# Tuning a nanobody against a PadR family regulator

The target is a PadR family transcriptional regulator from a Gemmatimonadota bacterium: MGKYLLGEFEHLVLLTIIRLGDSAYGVSITNDLTAQTGKEVAQAATYLTLRRLEEKGWITGSAGEATAKRGGRVKRYYRITHAGLARVKESRDTLLSMWSGIGEQLS

The starting binder is a nanobody, numbered sequentially along its chain: QVQLVESGGGLVQAGGSLRLSCAASGRTDGINAMAWFRQAPGKEREFVAAVRRRGSTDYADSVKGRFTISRDNAKNTVFLQMNSLKPEDTAVYYCAAIKIALDVILVSDVDYWGQGTQVTVSS

The two are predicted to dock like this:
């Protein structure tokens, strides 16, 4: 049984968590994904993906401080793990290797 | 190209307090966490505390409740308030700057180190 490639949406979510630093939670991740990709991103898709990434050990979540914006509910903040970062780098390097030489043909 | 300069170390009696400072200079806009590590003689460098860009903090279990990390963003300065000091806190304390701050900050994650400042706690 071989290693699975990182899914495209999983890859984007992990990059967004890195971009957001210590401000990555469900709503902020969805908003950043929408802003960066220009595509509508369903909140439910983000939460499902975050659950799967946490189950795989690529991110960790923790309870954060409650805010008035969320009606006093505690946000769940996410941070990338060493395993998650390694997975992102591996996926990036694979894509860059496959792009090698093609960029000239496409320009 | 970040330079880190620690100060505030010294000799203190058990139960006493010290406040360490770390001034960062250079290209600090890419730094997402500042941290303190320490190294006692004959031991590996270990994590003490970190403060992240947006203000969240992490502490080693051995210092929780006694040490407080804080940051003055206007001056690119990080502080470590060390209260209720014990002889086992004796170590060289190093300031650290981290570009990509993961869930657990390890020595290998550190991009820039200070020169270190000695803290000695006498019994």

The site spans a target loop containing Gly21 and Asp22, a strand running through Arg79 and Ile80, then Thr81 and a helix bearing His82 and Leu85. The binder's CDR2 starts beside Asp22 and Arg79, and its CDR3 lies along the strand and helix.

Every structure here, and every gain, loss or tie, is a computational estimate rather than a measurement. Each step mutates the incumbent, the best design so far.

## Step 1: aspartate 103 to phenylalanine

In CDR3, Asp103 rests against target Arg79, Ile80 and Thr81, with a backbone-to-backbone hydrogen bond to Ile80. The mutation is predicted to leave the binder binding far less tightly. No reliable pose emerges, perhaps because a bulky ring cannot fit so close to the strand.

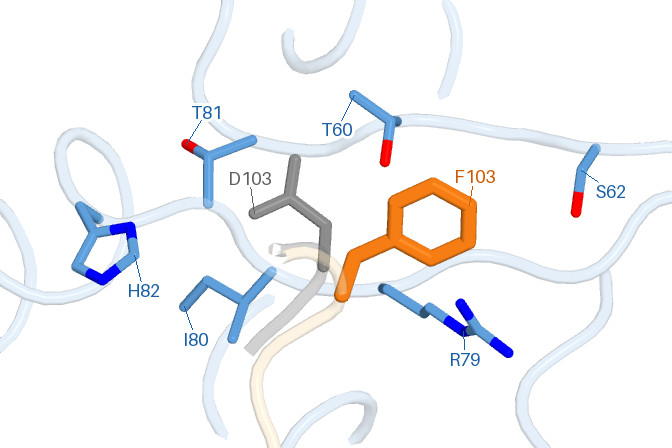
Aspartate 103 to phenylalanine, overlaid on the earlier pose near Arg79, Ile80 and Thr81, with the old side chain gray, the new one orange and the target blue. These views use one predicted model apiece and draw its polar contacts as dashes; only those that persist from model to model count as bonds in the text.

## Step 2: leucine 102 to phenylalanine

Binder Leu102 lies against His82 and Leu85 of the target helix. Under this mutation, predicted affinity goes down. The binder cannot be placed with confidence; a rigid ring may suit this surface less well than an aliphatic chain.

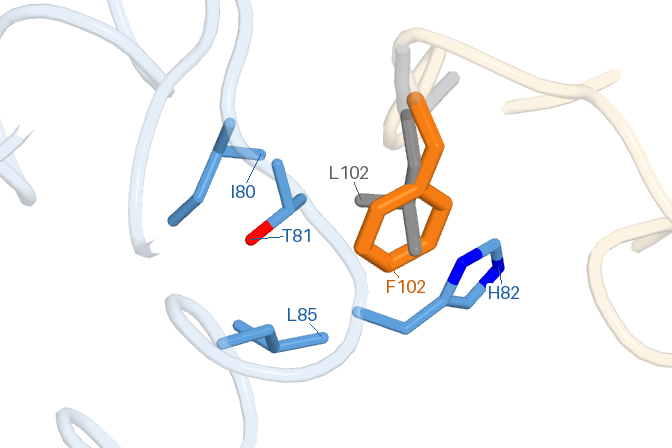
Leucine 102 to phenylalanine, with target Ile80, His82 and Leu85.

## Step 3: arginine 52 to tyrosine

In CDR2, Arg52 touches target Asp22 and Arg79, putting two positive charges close together. The mutation yields a tighter binder in the model and becomes the incumbent. Tyr52 keeps both contacts, presumably without the repulsion. Nearby, binder Arg54 trades target Ser23 for Tyr77.

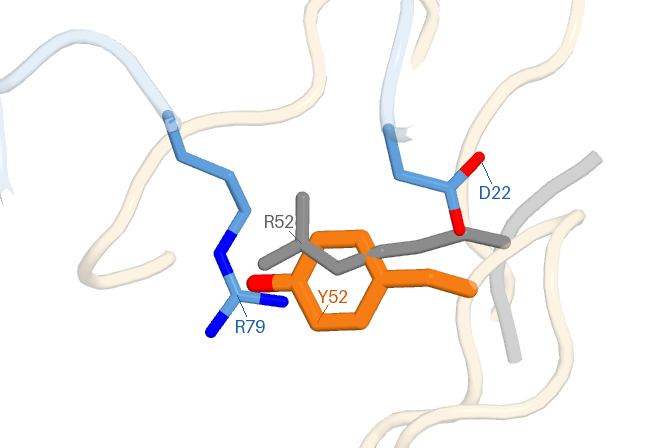
Arginine 52 to tyrosine, with target Asp22 and Arg79.

## Step 4: isoleucine 100 to arginine, leucine 102 to alanine

Binder Ile100 touches target Leu85, while Leu102 now meets Ile80 and His82. Together, the mutations are expected to weaken binding greatly, and no dependable pose results. Adding charge and removing bulk could each spoil this hydrophobic contact, but their effects cannot be separated.

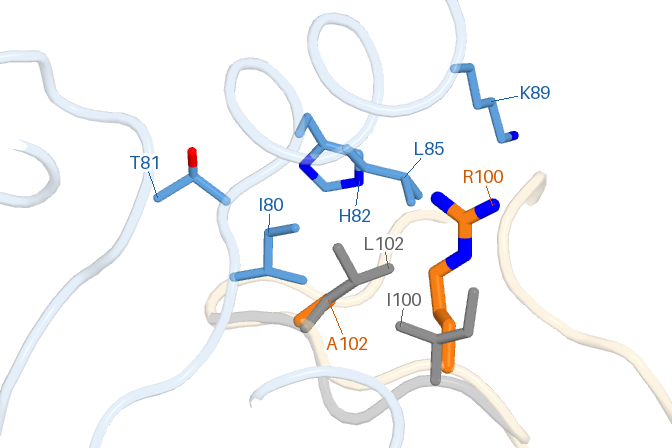
Isoleucine 100 to arginine and leucine 102 to alanine, overlaid on the earlier pose near target Ile80, His82 and Leu85.

## Step 5: alanine 101 to asparagine

Binder Ala101 sits against target Gly21 and Asp22. With asparagine there, computed affinity falls. Asn101 hydrogen-bonds to the Gly21 backbone, but binder Arg53 loses its backbone bond to Asp22, and Ser56 switches from Arg79 to Asp22. With bonds both gained and lost, the contacts offer no clear explanation.

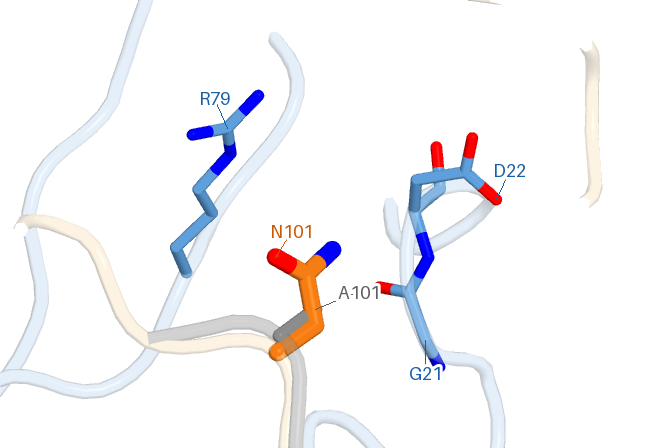
Alanine 101 to asparagine, with target Gly21, Asp22 and Arg79.

## Step 6: arginine 54 to histidine, serine 56 to proline

Binder Arg54 hydrogen-bonds to target Asp22 and touches Tyr77, while Ser56 hydrogen-bonds to Arg79. The pair gives a looser binder by prediction. His54 retains a backbone bond to Asp22 and bonds to Ser23, but leaves Tyr77. Pro56 only grazes Asp22 and cannot bond to Arg79. Either loss could be responsible.

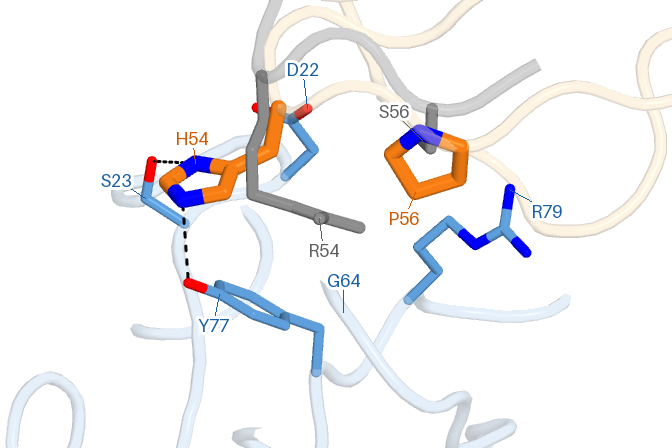
Arginine 54 to histidine and serine 56 to proline, with target Asp22, Ser23, Tyr77 and Arg79.

## Step 7: serine 56 to aspartate

Binder Ser56 offers target Arg79 a neutral hydrogen bond. The mutation is predicted to tighten binding and is carried forward. Asp56 forms a salt bridge with Arg79, which apparently outweighs its closeness to the target's negative Asp22.

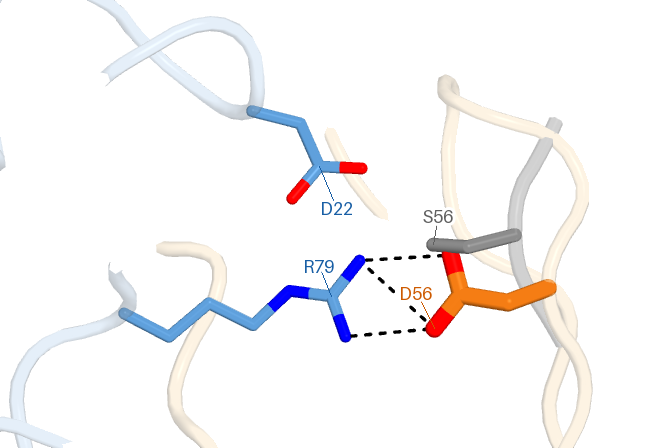
Serine 56 to aspartate, with target Asp22 and Arg79.

## Step 8: asparagine 32 to glutamine, alanine 101 to asparagine

Asn32 in CDR1 touches target Gly21, and Ala101 touches Asp22. Under these mutations, modelled affinity goes up, and both join the incumbent.

The longer Gln32 reaches the Asp22 backbone with a hydrogen bond. Asn101 bonds to the Gly21 backbone and to Arg79, and pairs its own backbone with that of Ile80. Asparagine alone lost in step 5, so it may need Gln32 or Asp56 alongside it, or Gln32 may supply the gain.

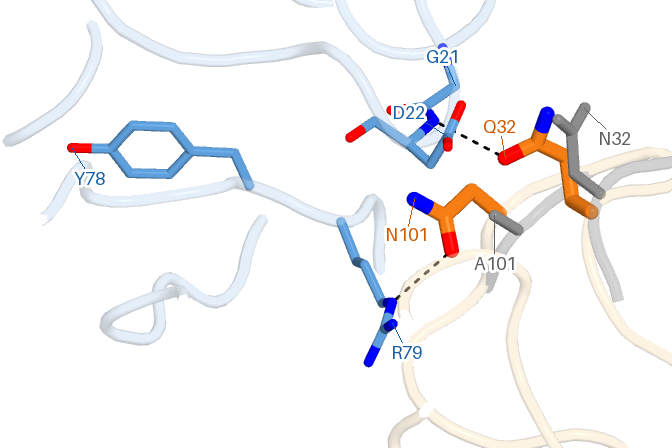
Asparagine 32 to glutamine and alanine 101 to asparagine, with target Gly21, Asp22 and Arg79.

## Step 9: tyrosine 52 to arginine

Binder Tyr52 now leans on target Arg79 alone. Restoring arginine yields a looser binder in the model. Like charges meet again, and Asn101 loses its bonds to Arg79 and Ile80. As in step 3, repulsion is the likely cause.

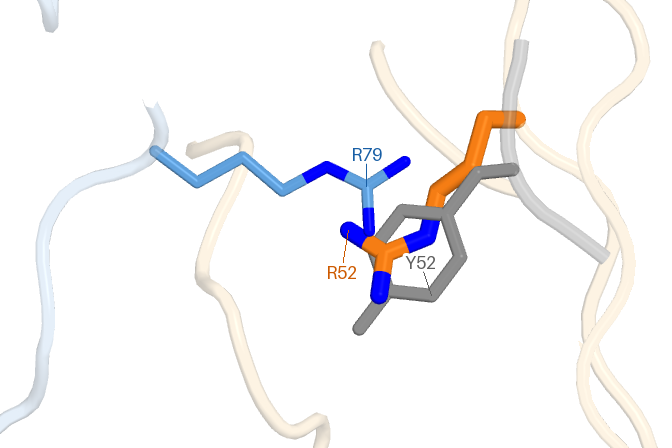
Tyrosine 52 to arginine, with target Arg79.

## Step 10: tyrosine 52 to tryptophan, leucine 102 to threonine

Binder Tyr52 contacts target Arg79, and Leu102 contacts Ile80 and His82. The two mutations are expected to leave the binder binding less tightly. Trp52 still meets Arg79, but the shorter Thr102 keeps only His82, and Asn101 loses its backbone bond to Ile80. Thinner packing at 102 is a plausible cause, though tryptophan may contribute.

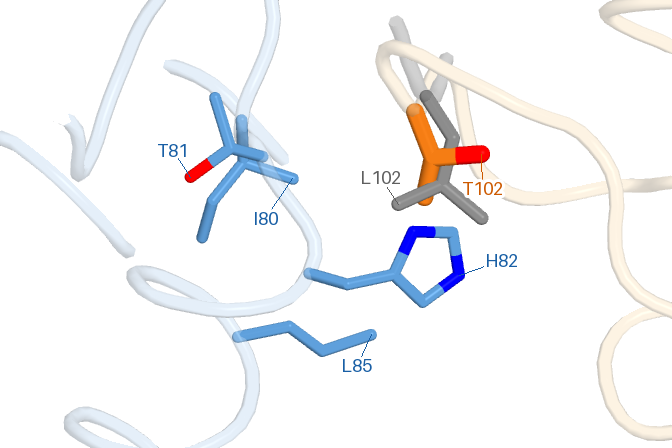
Leucine 102 to threonine, with target Ile80, His82 and Leu85.

## Step 11: tyrosine 52 to asparagine

The ring of binder Tyr52 lies against target Arg79. With the smaller asparagine, predicted affinity drops. Asn52 scarcely reaches Arg79, which also loses its salt bridge to Asp56 and its bond to Asn101. Neutrality alone therefore seems insufficient: the ring may hold Arg79 in place for its other partners.

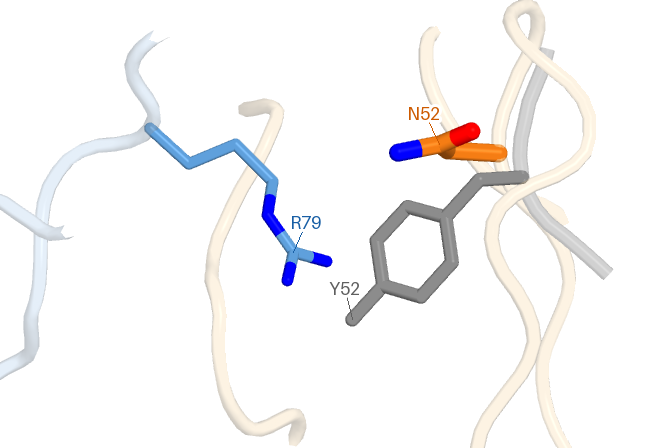
Tyrosine 52 to asparagine, with target Arg79.

## Step 12: leucine 102 to methionine, aspartate 103 to alanine, aspartate 109 to histidine

Binder Leu102 touches target Ile80 and His82. Asp103 touches Thr60 and Thr81 and pairs with the Ile80 backbone, while Asp109 hydrogen-bonds to His82. The trio yields a computed gain in affinity and becomes the incumbent.

Met102 spreads across Ile80, Thr81 and Leu85. Ala103 keeps the backbone bond, which needs no particular side-chain group, and His109 still bonds to His82. Flexible packing and less charge at the interface may both help, but no single mutation can take the credit.

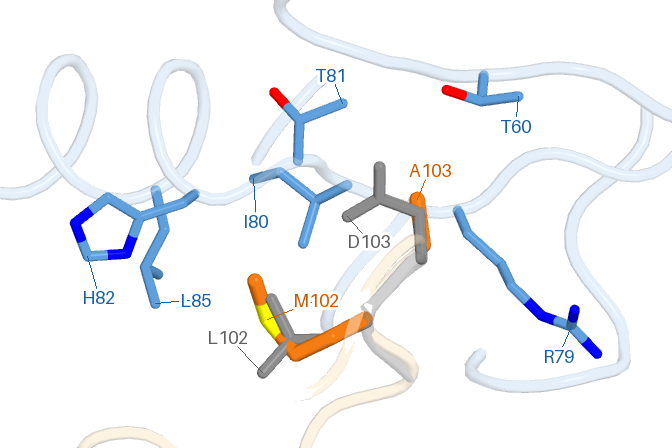
Leucine 102 to methionine and aspartate 103 to alanine, with target Ile80, Thr81 and Leu85.

## Step 13: leucine 106 to tyrosine

Binder Leu106 rests on target His82. The mutation is predicted to leave binding about as tight, so the incumbent keeps leucine. Tyr106 makes the same contact, suggesting room for a ring but little reward for it.

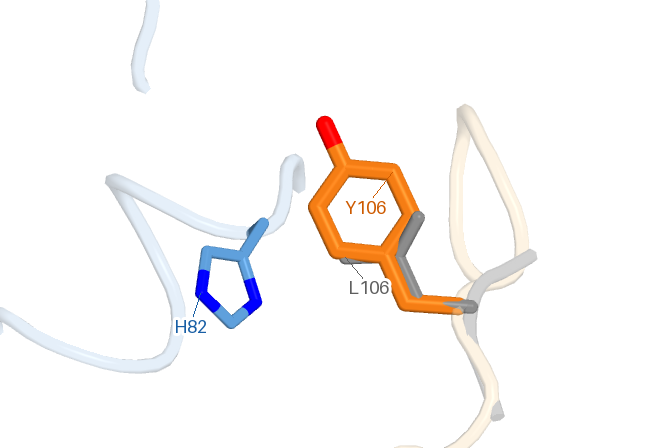
Leucine 106 to tyrosine, with target His82.

## Step 14: glutamine 32 to leucine, arginine 54 to tryptophan, leucine 106 to serine

Binder Gln32 touches target Gly21 and bonds to the Asp22 backbone, Arg54 lies against Asp22 and Tyr77, and Leu106 meets His82. Under these mutations, modelled affinity falls steeply, and the pose is uncertain. Leucine cannot make glutamine's bond, tryptophan removes a positive charge near Asp22, and serine offers little packing surface. Any of these could matter.

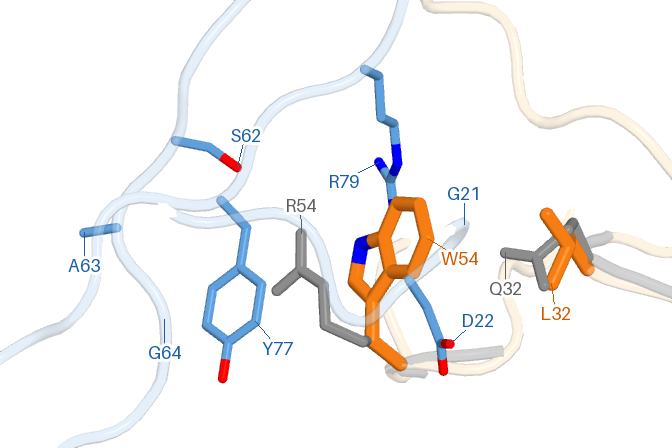
Glutamine 32 to leucine and arginine 54 to tryptophan, overlaid on the earlier pose near target Gly21, Asp22 and Tyr77.

## Step 15: asparagine 101 to proline

Binder Asn101 hydrogen-bonds to target Gly21, Arg79 and Ile80. The mutation yields a far looser binder by prediction. Pro101 merely touches Gly21 and Asp22, and binder Arg53 loses a salt bridge to Asp22. Proline has no hydrogen-bond donor and constrains the backbone, which probably undoes this network.

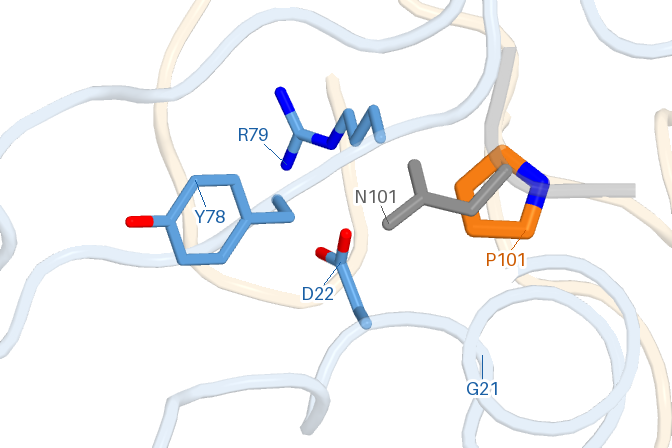
Asparagine 101 to proline, with target Gly21, Asp22 and Arg79.

## Step 16: methionine 102 to leucine, alanine 103 to aspartate

Binder Met102 covers target Ile80, Thr81 and Leu85, while Ala103 touches Thr81 and pairs with the Ile80 backbone. Reverting both is expected to weaken binding greatly. Leu102 misses Thr81, and Asp103 keeps the backbone bond while adding contacts with Thr60 and Arg79. These modest shifts do not explain so large a drop. Still, with His109 present, the methionine and alanine evidently matter, singly or together.

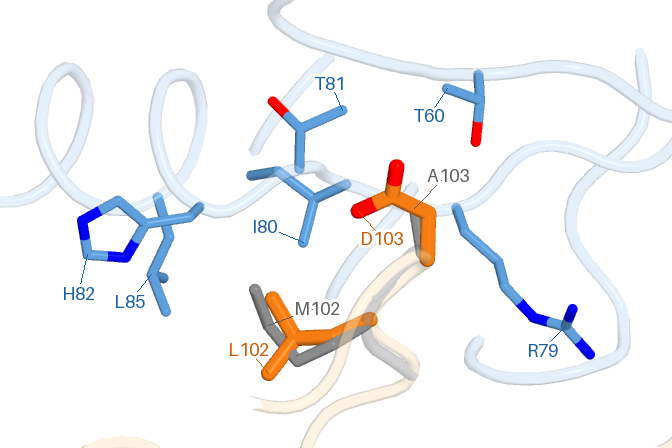
Methionine 102 to leucine and alanine 103 to aspartate, with target Thr60, Arg79, Ile80, Thr81 and Leu85.

## The resulting design

The best design is the one from step 12: QVQLVESGGGLVQAGGSLRLSCAASGRTDGIQAMAWFRQAPGKEREFVAAVYRRGDTDYADSVKGRFTISRDNAKNTVFLQMNSLKPEDTAVYYCAAIKINMAVILVSHVDYWGQGTQVTVSS

It carries Gln32, Tyr52, Asp56, Asn101, Met102, Ala103 and His109. Its interface is modelled with confidence, and it is predicted to bind far more tightly than the starting nanobody.

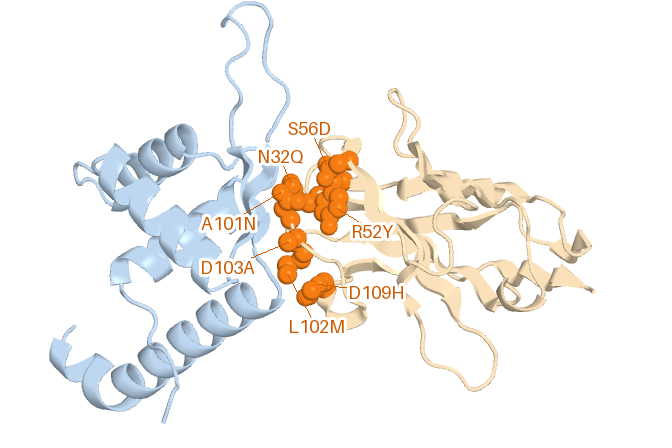
The final complex, with the target pale blue, the binder pale orange and side chains that differ from the start as orange spheres.

## What this target wants

Around target Arg79, the predictions favor a tyrosine ring at binder position 52 and a negative charge at 56. Arginine and asparagine at 52 both fare worse.

At the target's Gly21 and Asp22 loop, they favor polar partners: Gln32 and Asn101, gained together, beside the original Arg53 and Arg54. Asn101 also links to Arg79 and Ile80, and proline there is strongly disfavored.

Along target Ile80, Thr81 and Leu85, the favored combination is hydrophobic Ile100, flexible Met102 and small Ala103, with the backbones of 101 and 103 bonded to Ile80. Phenylalanine at 102 or 103 is best avoided, and shortening 102 loses in both combinations tried. At target His82, the predictions accept leucine or tyrosine at 106, alongside a hydrogen-bonding partner at 109.